Antibody Fv mutants against a DUF488 family protein

The target is a DUF488 family protein, and the sequence used here may represent a single domain of it.

Target sequence: MDRVLRMKRVYDPPAGDDGHRVLVDRLWPRGLAKEAARVDEWPKEVTPSTELRKWYHEDPDGRRDEFTRRYLHELDGPDQQAGLARLWAALGRGPVTLLTSAKDVAHSHVPVLVSVLEGKPGSGGHGGRPHGGGPKS

The binder is an antibody Fv made of heavy chain (HC) and light chain (LC) variable domains, numbered sequentially along each chain. All structures and binding outcomes below come from computation, and none has been measured.

Starting design: VH: EVQLQQSGPELVKPGASVKISCKTSGYTFTYYFMYWVKQSLGKSLEWIGGNFPLTGKTTYKQFFKGKATLTVDKSSSTAYMELRSLTSEDSAVYYCARTRLSLIGVASFWGQGTSVTVSS VL: DIVMTQSQKFMSTSVGDRVSVTCKSSQNNDYFLAWYQQKPGQSPKALIYSASTRFSGVPDHFTGSGSGTDFTLTISNVQSADLAEYFCQQGNLFMVTFGGGTKLEIK

Backbone model:
């Protein structure tokens, strides 16, 4: 069974084919009621630390590779592994859509998390990613 | 401390089956993918497949489909590999190894190995 | 399928030397490139992941480098304890391939 994993802004309207909708931000989206968001799961433990997120946003273009490396290191913790395992299990049950409030999803942390959950690089190797900037190093 | 303790050596005849155990401790068994690896004498490591205990999902390298069966017992935190219809080509040391999901495919903890010798 | 080639099956060296073990991948993916050490009679030990990142506790005289399809494990100031076989590995959670191995011998 092929696993379907998507990424999307949480502010975009829910679609019928979103499947299991998972918020992967540390904070709840500003201005969005929980009923309207239709978030099925909110695993904060798989999101970047506040400190790492702030550091990355000081220079996203220059810090993308180092951000990816540090985020992958944060994901090595036991709580993070438990969260990743649960998301991986959810993918076995049907489509999963990762949601973020990030304005530019492709340059957010979400493509890194997609690469981890898919267990492989995106198609086309590592010079370009179909879902934006997954891990390079 | 993470530990992977494998069952002892097996000396078996052609056509028999063996079941190797890999008892784990020191971590949450269901949250990590378990790999199995074959190493024939003087040869490279061959990945056999893996099992994700939380879901029971198994994946096999094509060559080992039909030869190996990977299972787990969550209550005892133990992974198993059964090898069937043994031939001399199956004589090897077999390892279990635990991966981390964030290090996709890299096994950082290994069992001590189980020697299987198939002789007529 | 990924093919991992280690062209040197054996390398001879002396204590204090610098040696380089090479690995060529059929797939351009340094994120998933790892190196393992296997000493005689022992299980493999992971040294390097993501082509160049050392696992905790791995001595700093082991250095991983390379990108694209060409990768190198460099052992500077070789010690007798470095007598081992070295394997590269690439793949993903559902398909893993090891190189053929390079046995490092001390003269």
């Amino acid at each position: 069974m092929d696993r379907v994993l998507r990424m999307k802004r949480v502010y975009d309207p829910p679609a019928g084919d979103d499947g299991h909708r998972v918020l992967v931000d540390r904070l709840w989206p500003r201005g969005l009621a929980k009923e309207a968001a239709r978030v099925d799961e909110w695993p904060k433990e798989v999101t970047p630390s506040t400190e790492l997120r702030k550091w990355y946003h000081e220079d996203p273009d220059g810090r993308r590779d180092e951000f990816t490396r540090r985020y992958l290191h944060e994901l090595d913790g036991p709580d993070q592994q438990a969260g990743l395992a649960r998301l991986w299990a959810a993918l076995g049950r049907g489509p999963v859509t990762l949601l973020t409030s990030a304005k530019d999803v492709a340059h957010s942390h979400v493509p890194v998390l997609v690469s981890v959950l898919e267990g492989k690089p995106g198609s086309g190797g590592h010079g370009g990613r179909p879902h934006g900037g997954g891990p390079k190093s | 401390e993470v530990q992977l303790q494998q069952s002892g050596p097996e000396l078996v005849k052609p056509g028999a089956s063996v079941k190797i155990s890999c008892k784990t401790s020191g971590y949450t068994f269901t949250y990590y993918f378990m790999y199995w690896v074959k190493q024939s004498l003087g040869k490279s490591l061959e990945w056999i497949g893996g099992n994700f205990p939380l879901t029971g999902k198994t994946t096999y390298k094509q060559f080992f489909k039909g030869k190996a069966t990977l299972t787990v017992d969550k209550s005892s935190s133990t992974a198993y590999m059964e090898l069937r219809s043994l031939t001399s080509e199956d004589s090897a040391v077999y390892y279990c190894a635990r991966t981390r999901l964030s290090l996709i495919g890299v096994a950082s903890f290994w069992g001590q190995g189980t020697s299987v010798t198939v002789s007529s | 399928d990924i093919v991992m080639t280690q062209s040197q099956k054996f390398m001879s060296t002396s204590v204090g030397d610098r040696v380089s073990v090479t690995c060529k991948s059929s797939q351009n993916n340094d994120y998933f490139l790892a190196w393992y050490q296997q000493k005689p009679g022992q299980s493999p030990k992971a040294l390097i992941y993501s082509a160049s990142t050392r696992f905790s506790g791995v001595p700093d005289h082991f250095t991983g480098s390379g990108s694209g399809t060409d990768f190198t494990l460099t052992i500077s100031n070789v010690q007798s304890a470095d007598l081992a076989e070295y394997f590269c590995q690439q793949g993903n959670l559902f398909m893993v391939t090891f190189g053929g191995g390079t046995k490092l011998e001390i003269k």

The site is a helical surface of the target, including L75, D76, Q81 to A89 and V116, together with the adjacent loop from G119 to P121. In the starting complex, CDR-H3 lies against the helices, where HC R100 forms a salt bridge with target D76, HC S102 hydrogen bonds to target D76 and Q81, and HC L101 packs against target L84 and A85. CDR-H1 and CDR-H2 cover the stretch from target Q81 to A89, while CDR-L1 and CDR-L3 meet the loop. Each mutant is compared with its parent, the best design up to that point.

1. LC N29V has no appreciable effect on predicted affinity. The CDR-L1 asparagine rests against target P121, whereas valine finds no lasting partner. Small packing gains and losses elsewhere may offset one another, and the contact at this position appears dispensable. The starting design remains the parent.

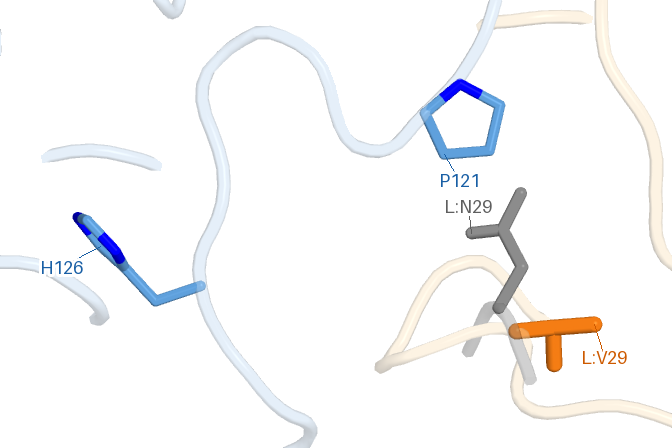
LC N29V is shown with the old side chain in gray, the new one in orange, and target P121 and H126 in blue. Here and below, any dashes link polar atoms that lie close in one sampled model; the text counts only contacts that most of the models share.

2. HC L103Q + HC S108D + LC Y31F is predicted to bind far better and becomes the parent. The Fv shifts on the target. In CDR-L1, LC F31 packs against target L72, where the tyrosine had no stable contact, so removing the hydroxyl may suit this nonpolar neighbor. In CDR-H3, HC Q103 brushes target L72 and D76, placing an amide near an acid that the leucine only grazed. Neither residue at HC 108 engages the target. Elsewhere, LC Y49 gains a hydrogen bond to target D76, and HC I104 trades target V116 for W88, which HC K57 and LC F94 release. The gain cannot be assigned to any one mutation.

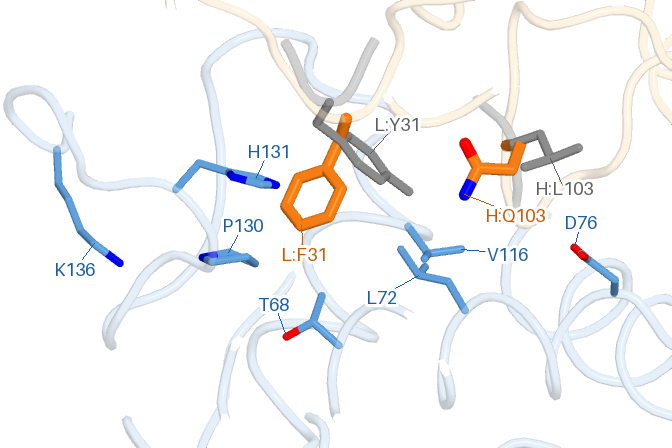
LC Y31F and HC L103Q are shown with target residues including T68, L72, D76 and V116.

3. HC F52L + LC N92K is expected to reduce affinity. The CDR-H2 phenylalanine spans target A85 and W88, but the smaller leucine reaches only W88. In CDR-L3, lysine loses the asparagine's marginal contacts with target G119 and K120. Reduced nonpolar coverage and repulsion from target K120 are both plausible causes, and neither mutation is retained.

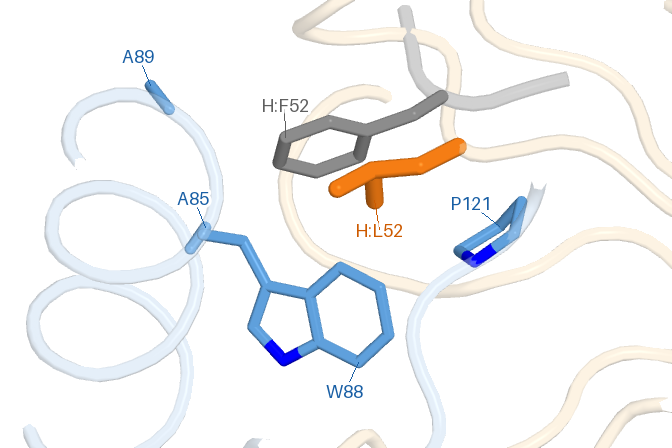
HC F52L is shown with target A85, W88, A89 and P121.

4. HC Q103I underperforms in silico and is dropped. Isoleucine keeps a slight contact with target D76 but loses the one with L72, and the hydrogen bond from LC Y49 to target D76 disappears. A branched hydrocarbon probably fits the polar surroundings of this aspartate less well than a flexible amide does.

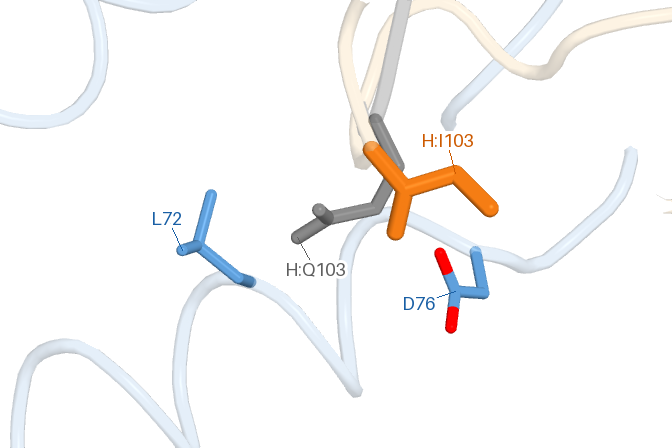
HC Q103I is shown with target L72 and D76.

5. LC F32Y is predicted to bind about as well as the parent, which is kept. The CDR-L1 ring moves its contact from target K120 to P121, and HC F33 picks up target W88. Either aromatic residue seems able to lie against the loop, with no evident benefit from the hydroxyl.

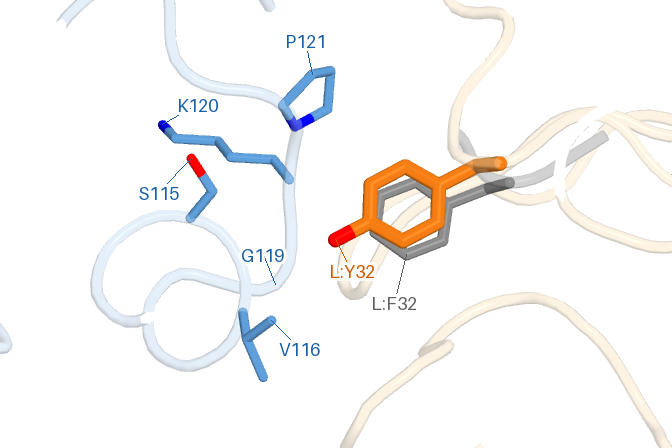
LC F32Y is shown with target S115, V116, G119, K120 and P121.

6. For HC T55W + LC S50V, the predicted effect is neutral. In CDR-H2, tryptophan packs against target W88 in place of the threonine's contact with A89. In CDR-L2, where serine only skimmed target L72, valine packs against target R69 and hydrogen bonds to it through the binder's backbone. The pose shifts, HC Q103 gains a hydrogen bond to target D76, and HC I104 exchanges target W88 for S115. The contacts do not explain why these additions bring no net gain, and the parent stands.

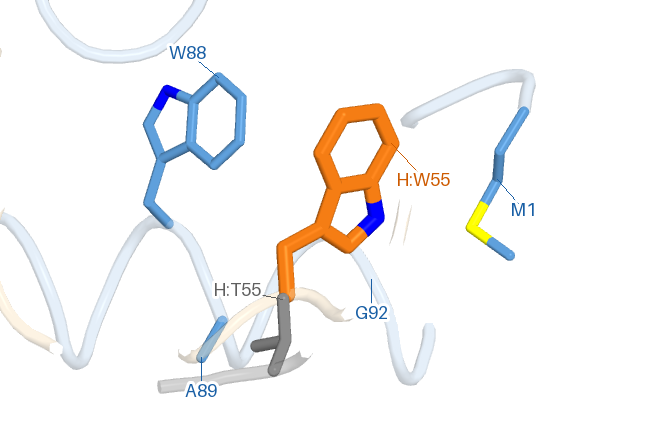
HC T55W is shown with target M1, W88, A89 and G92.

7. LC N29D leaves predicted affinity essentially unchanged and is not adopted. Neither asparagine nor aspartate holds a contact with the target, and the new charge forms no salt bridge with target K120. As with valine, the position appears tolerant because it sits at the margin of the interface.

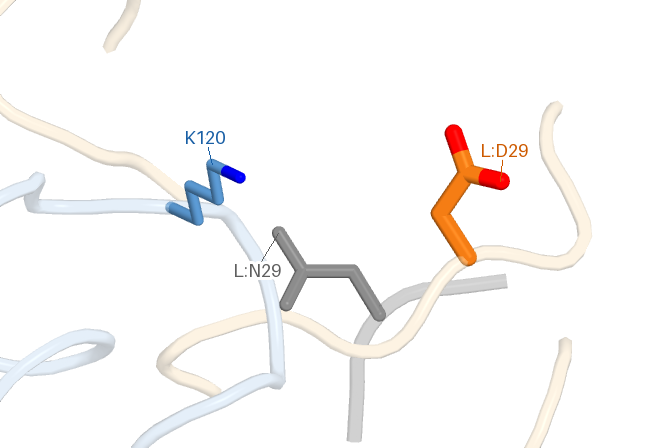
LC N29D is shown with target K120.

8. LC F31Y + LC F94L performs on a par with the parent in silico and is not carried forward. The restored tyrosine gives up packing against target L72 and only grazes P121. At LC 94 in CDR-L3, neither side chain has a steady partner. Unless the two mutations cancel, this suggests that LC F31 is not the main source of the gain in mutant 2.

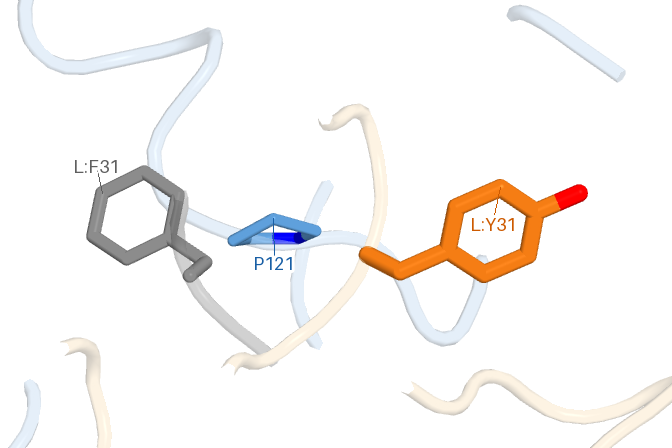
LC F31Y is shown near target P121, with the old binder superimposed on the new pose.

9. HC Y31K + HC L101F + LC F32S is predicted to destabilize the complex severely and is discarded. No reliable binding mode emerges, so new contacts cannot be described. In the parent, HC Y31 covers target Q81, A82 and A85, and LC F32 rests on target K120. HC L101 packs among target L84, A85 and W88 while its backbone hydrogen bonds to Q81. Phenylalanine may crowd that space, although the loss of aromatic packing at the other positions could also be responsible.

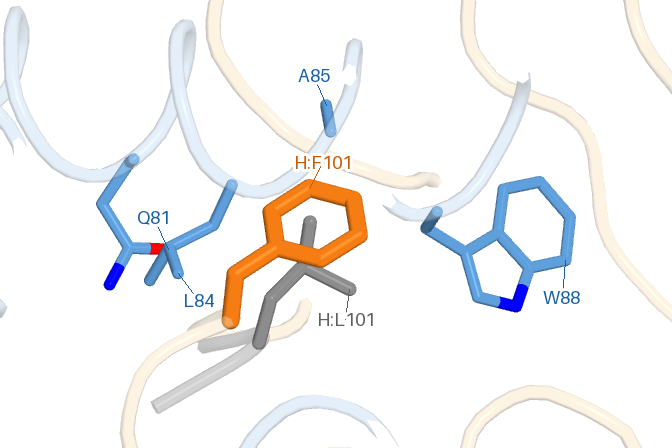
HC L101F is shown with target Q81, L84, A85 and W88.

10. HC L101R + LC N29R + LC F31L is expected to reduce affinity sharply, so the parent is again kept. This mutant also lacks a dependable pose. LC 29 has no steady contact in the parent, and LC 31 has already tolerated the loss of its packing against target L72. Suspicion therefore falls on HC L101R, which would put a long, charged side chain on the nonpolar patch around target L84 and W88. Both mutants that replace this leucine fare badly, but neither isolates it.

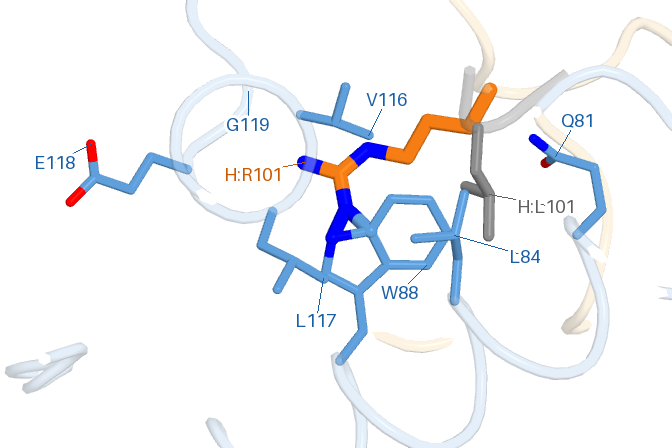
HC L101R is shown with target residues including Q81, L84, W88 and V116.

11. HC Y31D outperforms the parent in silico and replaces it. The CDR-H1 aspartate keeps the tyrosine's contacts with target Q81 and A82 but no longer reaches A85, while LC N29 regains target P121. These contacts do not readily account for the gain. A short acidic side chain may complement nearby target R86, although no salt bridge is seen.

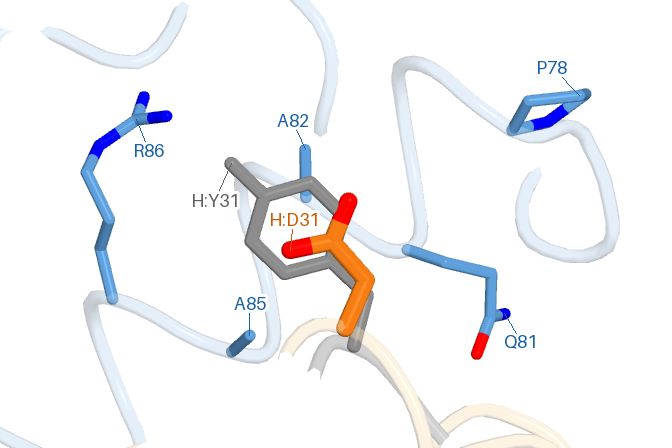
HC Y31D is shown with target P78, Q81, A82, A85 and R86.

12. For HC S102N + LC N92V, the predicted effect is strongly negative, and neither mutation is kept. The mutant has no well-defined pose. In the parent, HC S102 packs against target L75 and hydrogen bonds to target D76 and Q81, whereas LC N92 only brushes target G119. The likelier cause is that asparagine is too large to reproduce the serine's geometry, though a contribution from the valine cannot be excluded.

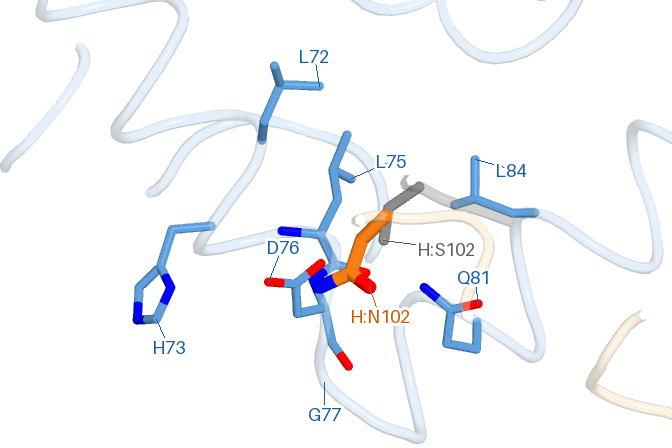
HC S102N is shown in the earlier design's pose with target residues including L75, D76, Q81 and L84.

13. HC D31W is predicted to bind worse and is set aside. Tryptophan extends the aspartate's footprint on target Q81 and A82 to include P78 and A85. However, the Fv shifts, and although LC N92 gains target K120, packing is lost between HC R100 and target Q81, LC N29 and target P121, and LC F32 and target G119. With tyrosine also behind aspartate, a large ring here appears to be worth less than a small acid.

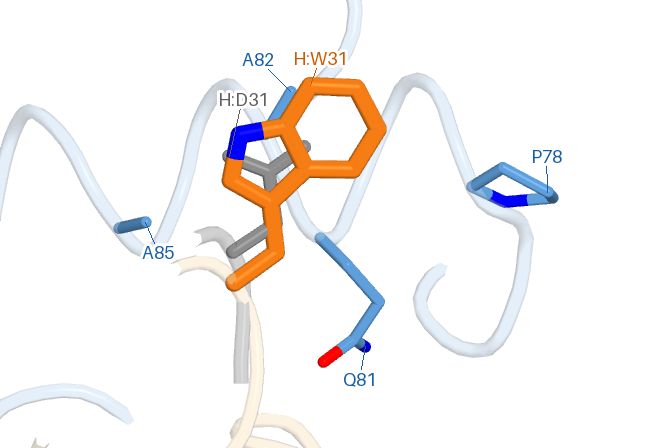
HC D31W is shown with target P78, Q81, A82 and A85.

14. HC Q103P underperforms by a wide margin in silico, leaving the parent in place. Proline still grazes target D76, but the neighboring HC S102 loses its hydrogen bond to that residue, and HC D31 and HC R100 both lose target Q81. Proline has no backbone NH and restricts the chain, so it probably distorts CDR-H3 as well as removing the side-chain amide.

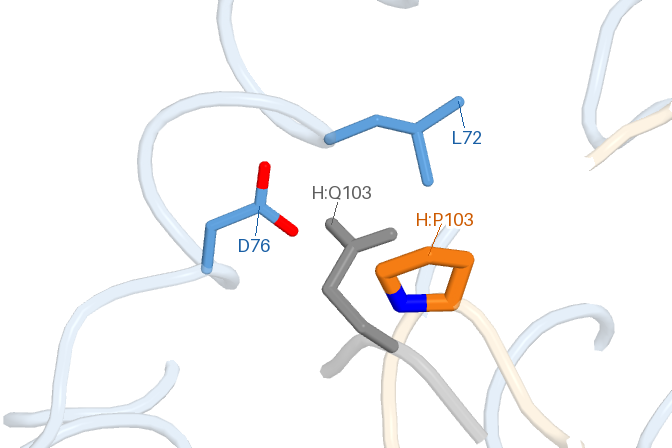
HC Q103P is shown with target L72 and D76.

15. HC D31T + HC L54T + LC S50I is predicted to destabilize the complex and is not retained. HC T31 contacts target A82 and A85, giving up Q81 along with the negative charge. In CDR-H2, HC T54 loses the leucine's packing on target A85 and barely reaches A89. LC I50 engages target R69 through packing and its own backbone, as valine did in mutant 6. That mutant was neutral, so the HC mutations are the more likely source of the loss.

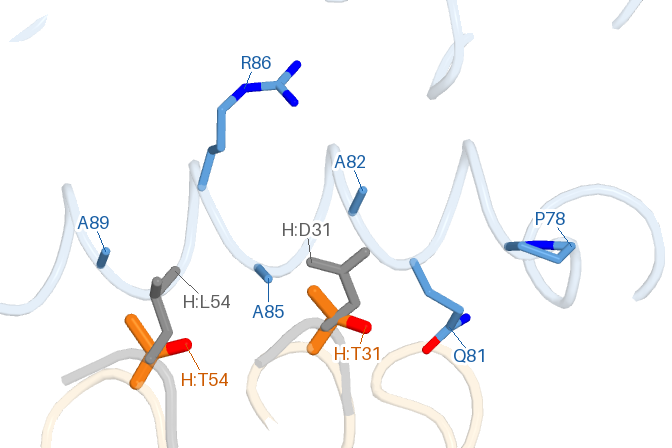
HC D31T and HC L54T are shown with target P78, Q81, A82, A85, R86 and A89.

16. LC D30R + LC G91P is expected to enhance affinity and becomes the parent. The CDR-L1 aspartate only skims target R129, whereas arginine forms a salt bridge with target D65, hydrogen bonds to the backbone of target G122 and packs against G124. Unlike the glycine, LC P91 lightly touches target P121, and it may stiffen CDR-L3. As the pose shifts, HC Q103 gains a hydrogen bond to the backbone of target L72. Target W88 and A89 gain HC K57 and HC L54, respectively, while W88 loses HC L101 and HC I104, and target Q81 loses HC R100. The arginine offers the clearest explanation, but it is not tested alone.

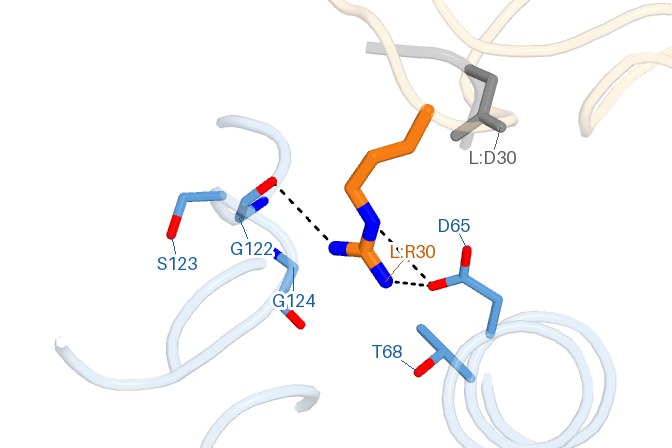
LC D30R is shown with target D65, T68, G122, S123 and G124, with the old binder superimposed on the new pose.

The best design overall is mutant 16, which carries HC Y31D + HC L103Q + HC S108D + LC D30R + LC Y31F + LC G91P. It is predicted to bind far better than the starting design, with a confidently modelled interface.

Final design: VH: EVQLQQSGPELVKPGASVKISCKTSGYTFTDYFMYWVKQSLGKSLEWIGGNFPLTGKTTYKQFFKGKATLTVDKSSSTAYMELRSLTSEDSAVYYCARTRLSQIGVADFWGQGTSVTVSS VL: DIVMTQSQKFMSTSVGDRVSVTCKSSQNNRFFLAWYQQKPGQSPKALIYSASTRFSGVPDHFTGSGSGTDFTLTISNVQSADLAEYFCQQPNLFMVTFGGGTKLEIK

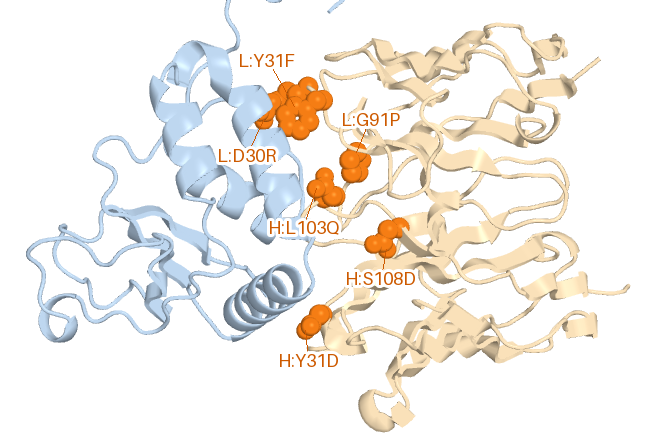
The whole final complex is shown with the target in pale blue, the binder in pale orange and the side chains that differ from the start as orange spheres.

For this target, the predictions favor a polar network around target D76 and Q81, supplied by arginine at HC 100, a compact serine at HC 102, glutamine at HC 103 and tyrosine at LC 49. Beside it, the nonpolar patch of target L84, A85, W88 and A89 is best served by leucine at HC 101 and HC 54 and phenylalanine at HC 52. A small acid is preferred at HC 31. Along the target's loop, the best design uses HC I104, LC L93 and an aromatic residue at LC 32, with LC R30, introduced together with LC P91, bridging to target D65. Valine or aspartate at LC 29 makes little difference.

The predictions argue against large rings at HC 31 and against isoleucine and especially proline at HC 103. On the weaker evidence of combined mutations, they also discourage bulk or charge at HC 101, a larger residue at HC 102 and smaller ones at HC 52 and HC 54. Added contact area is not enough to raise predicted affinity, and mutations seem to do best when they leave the CDR-H3 hydrogen bonds intact.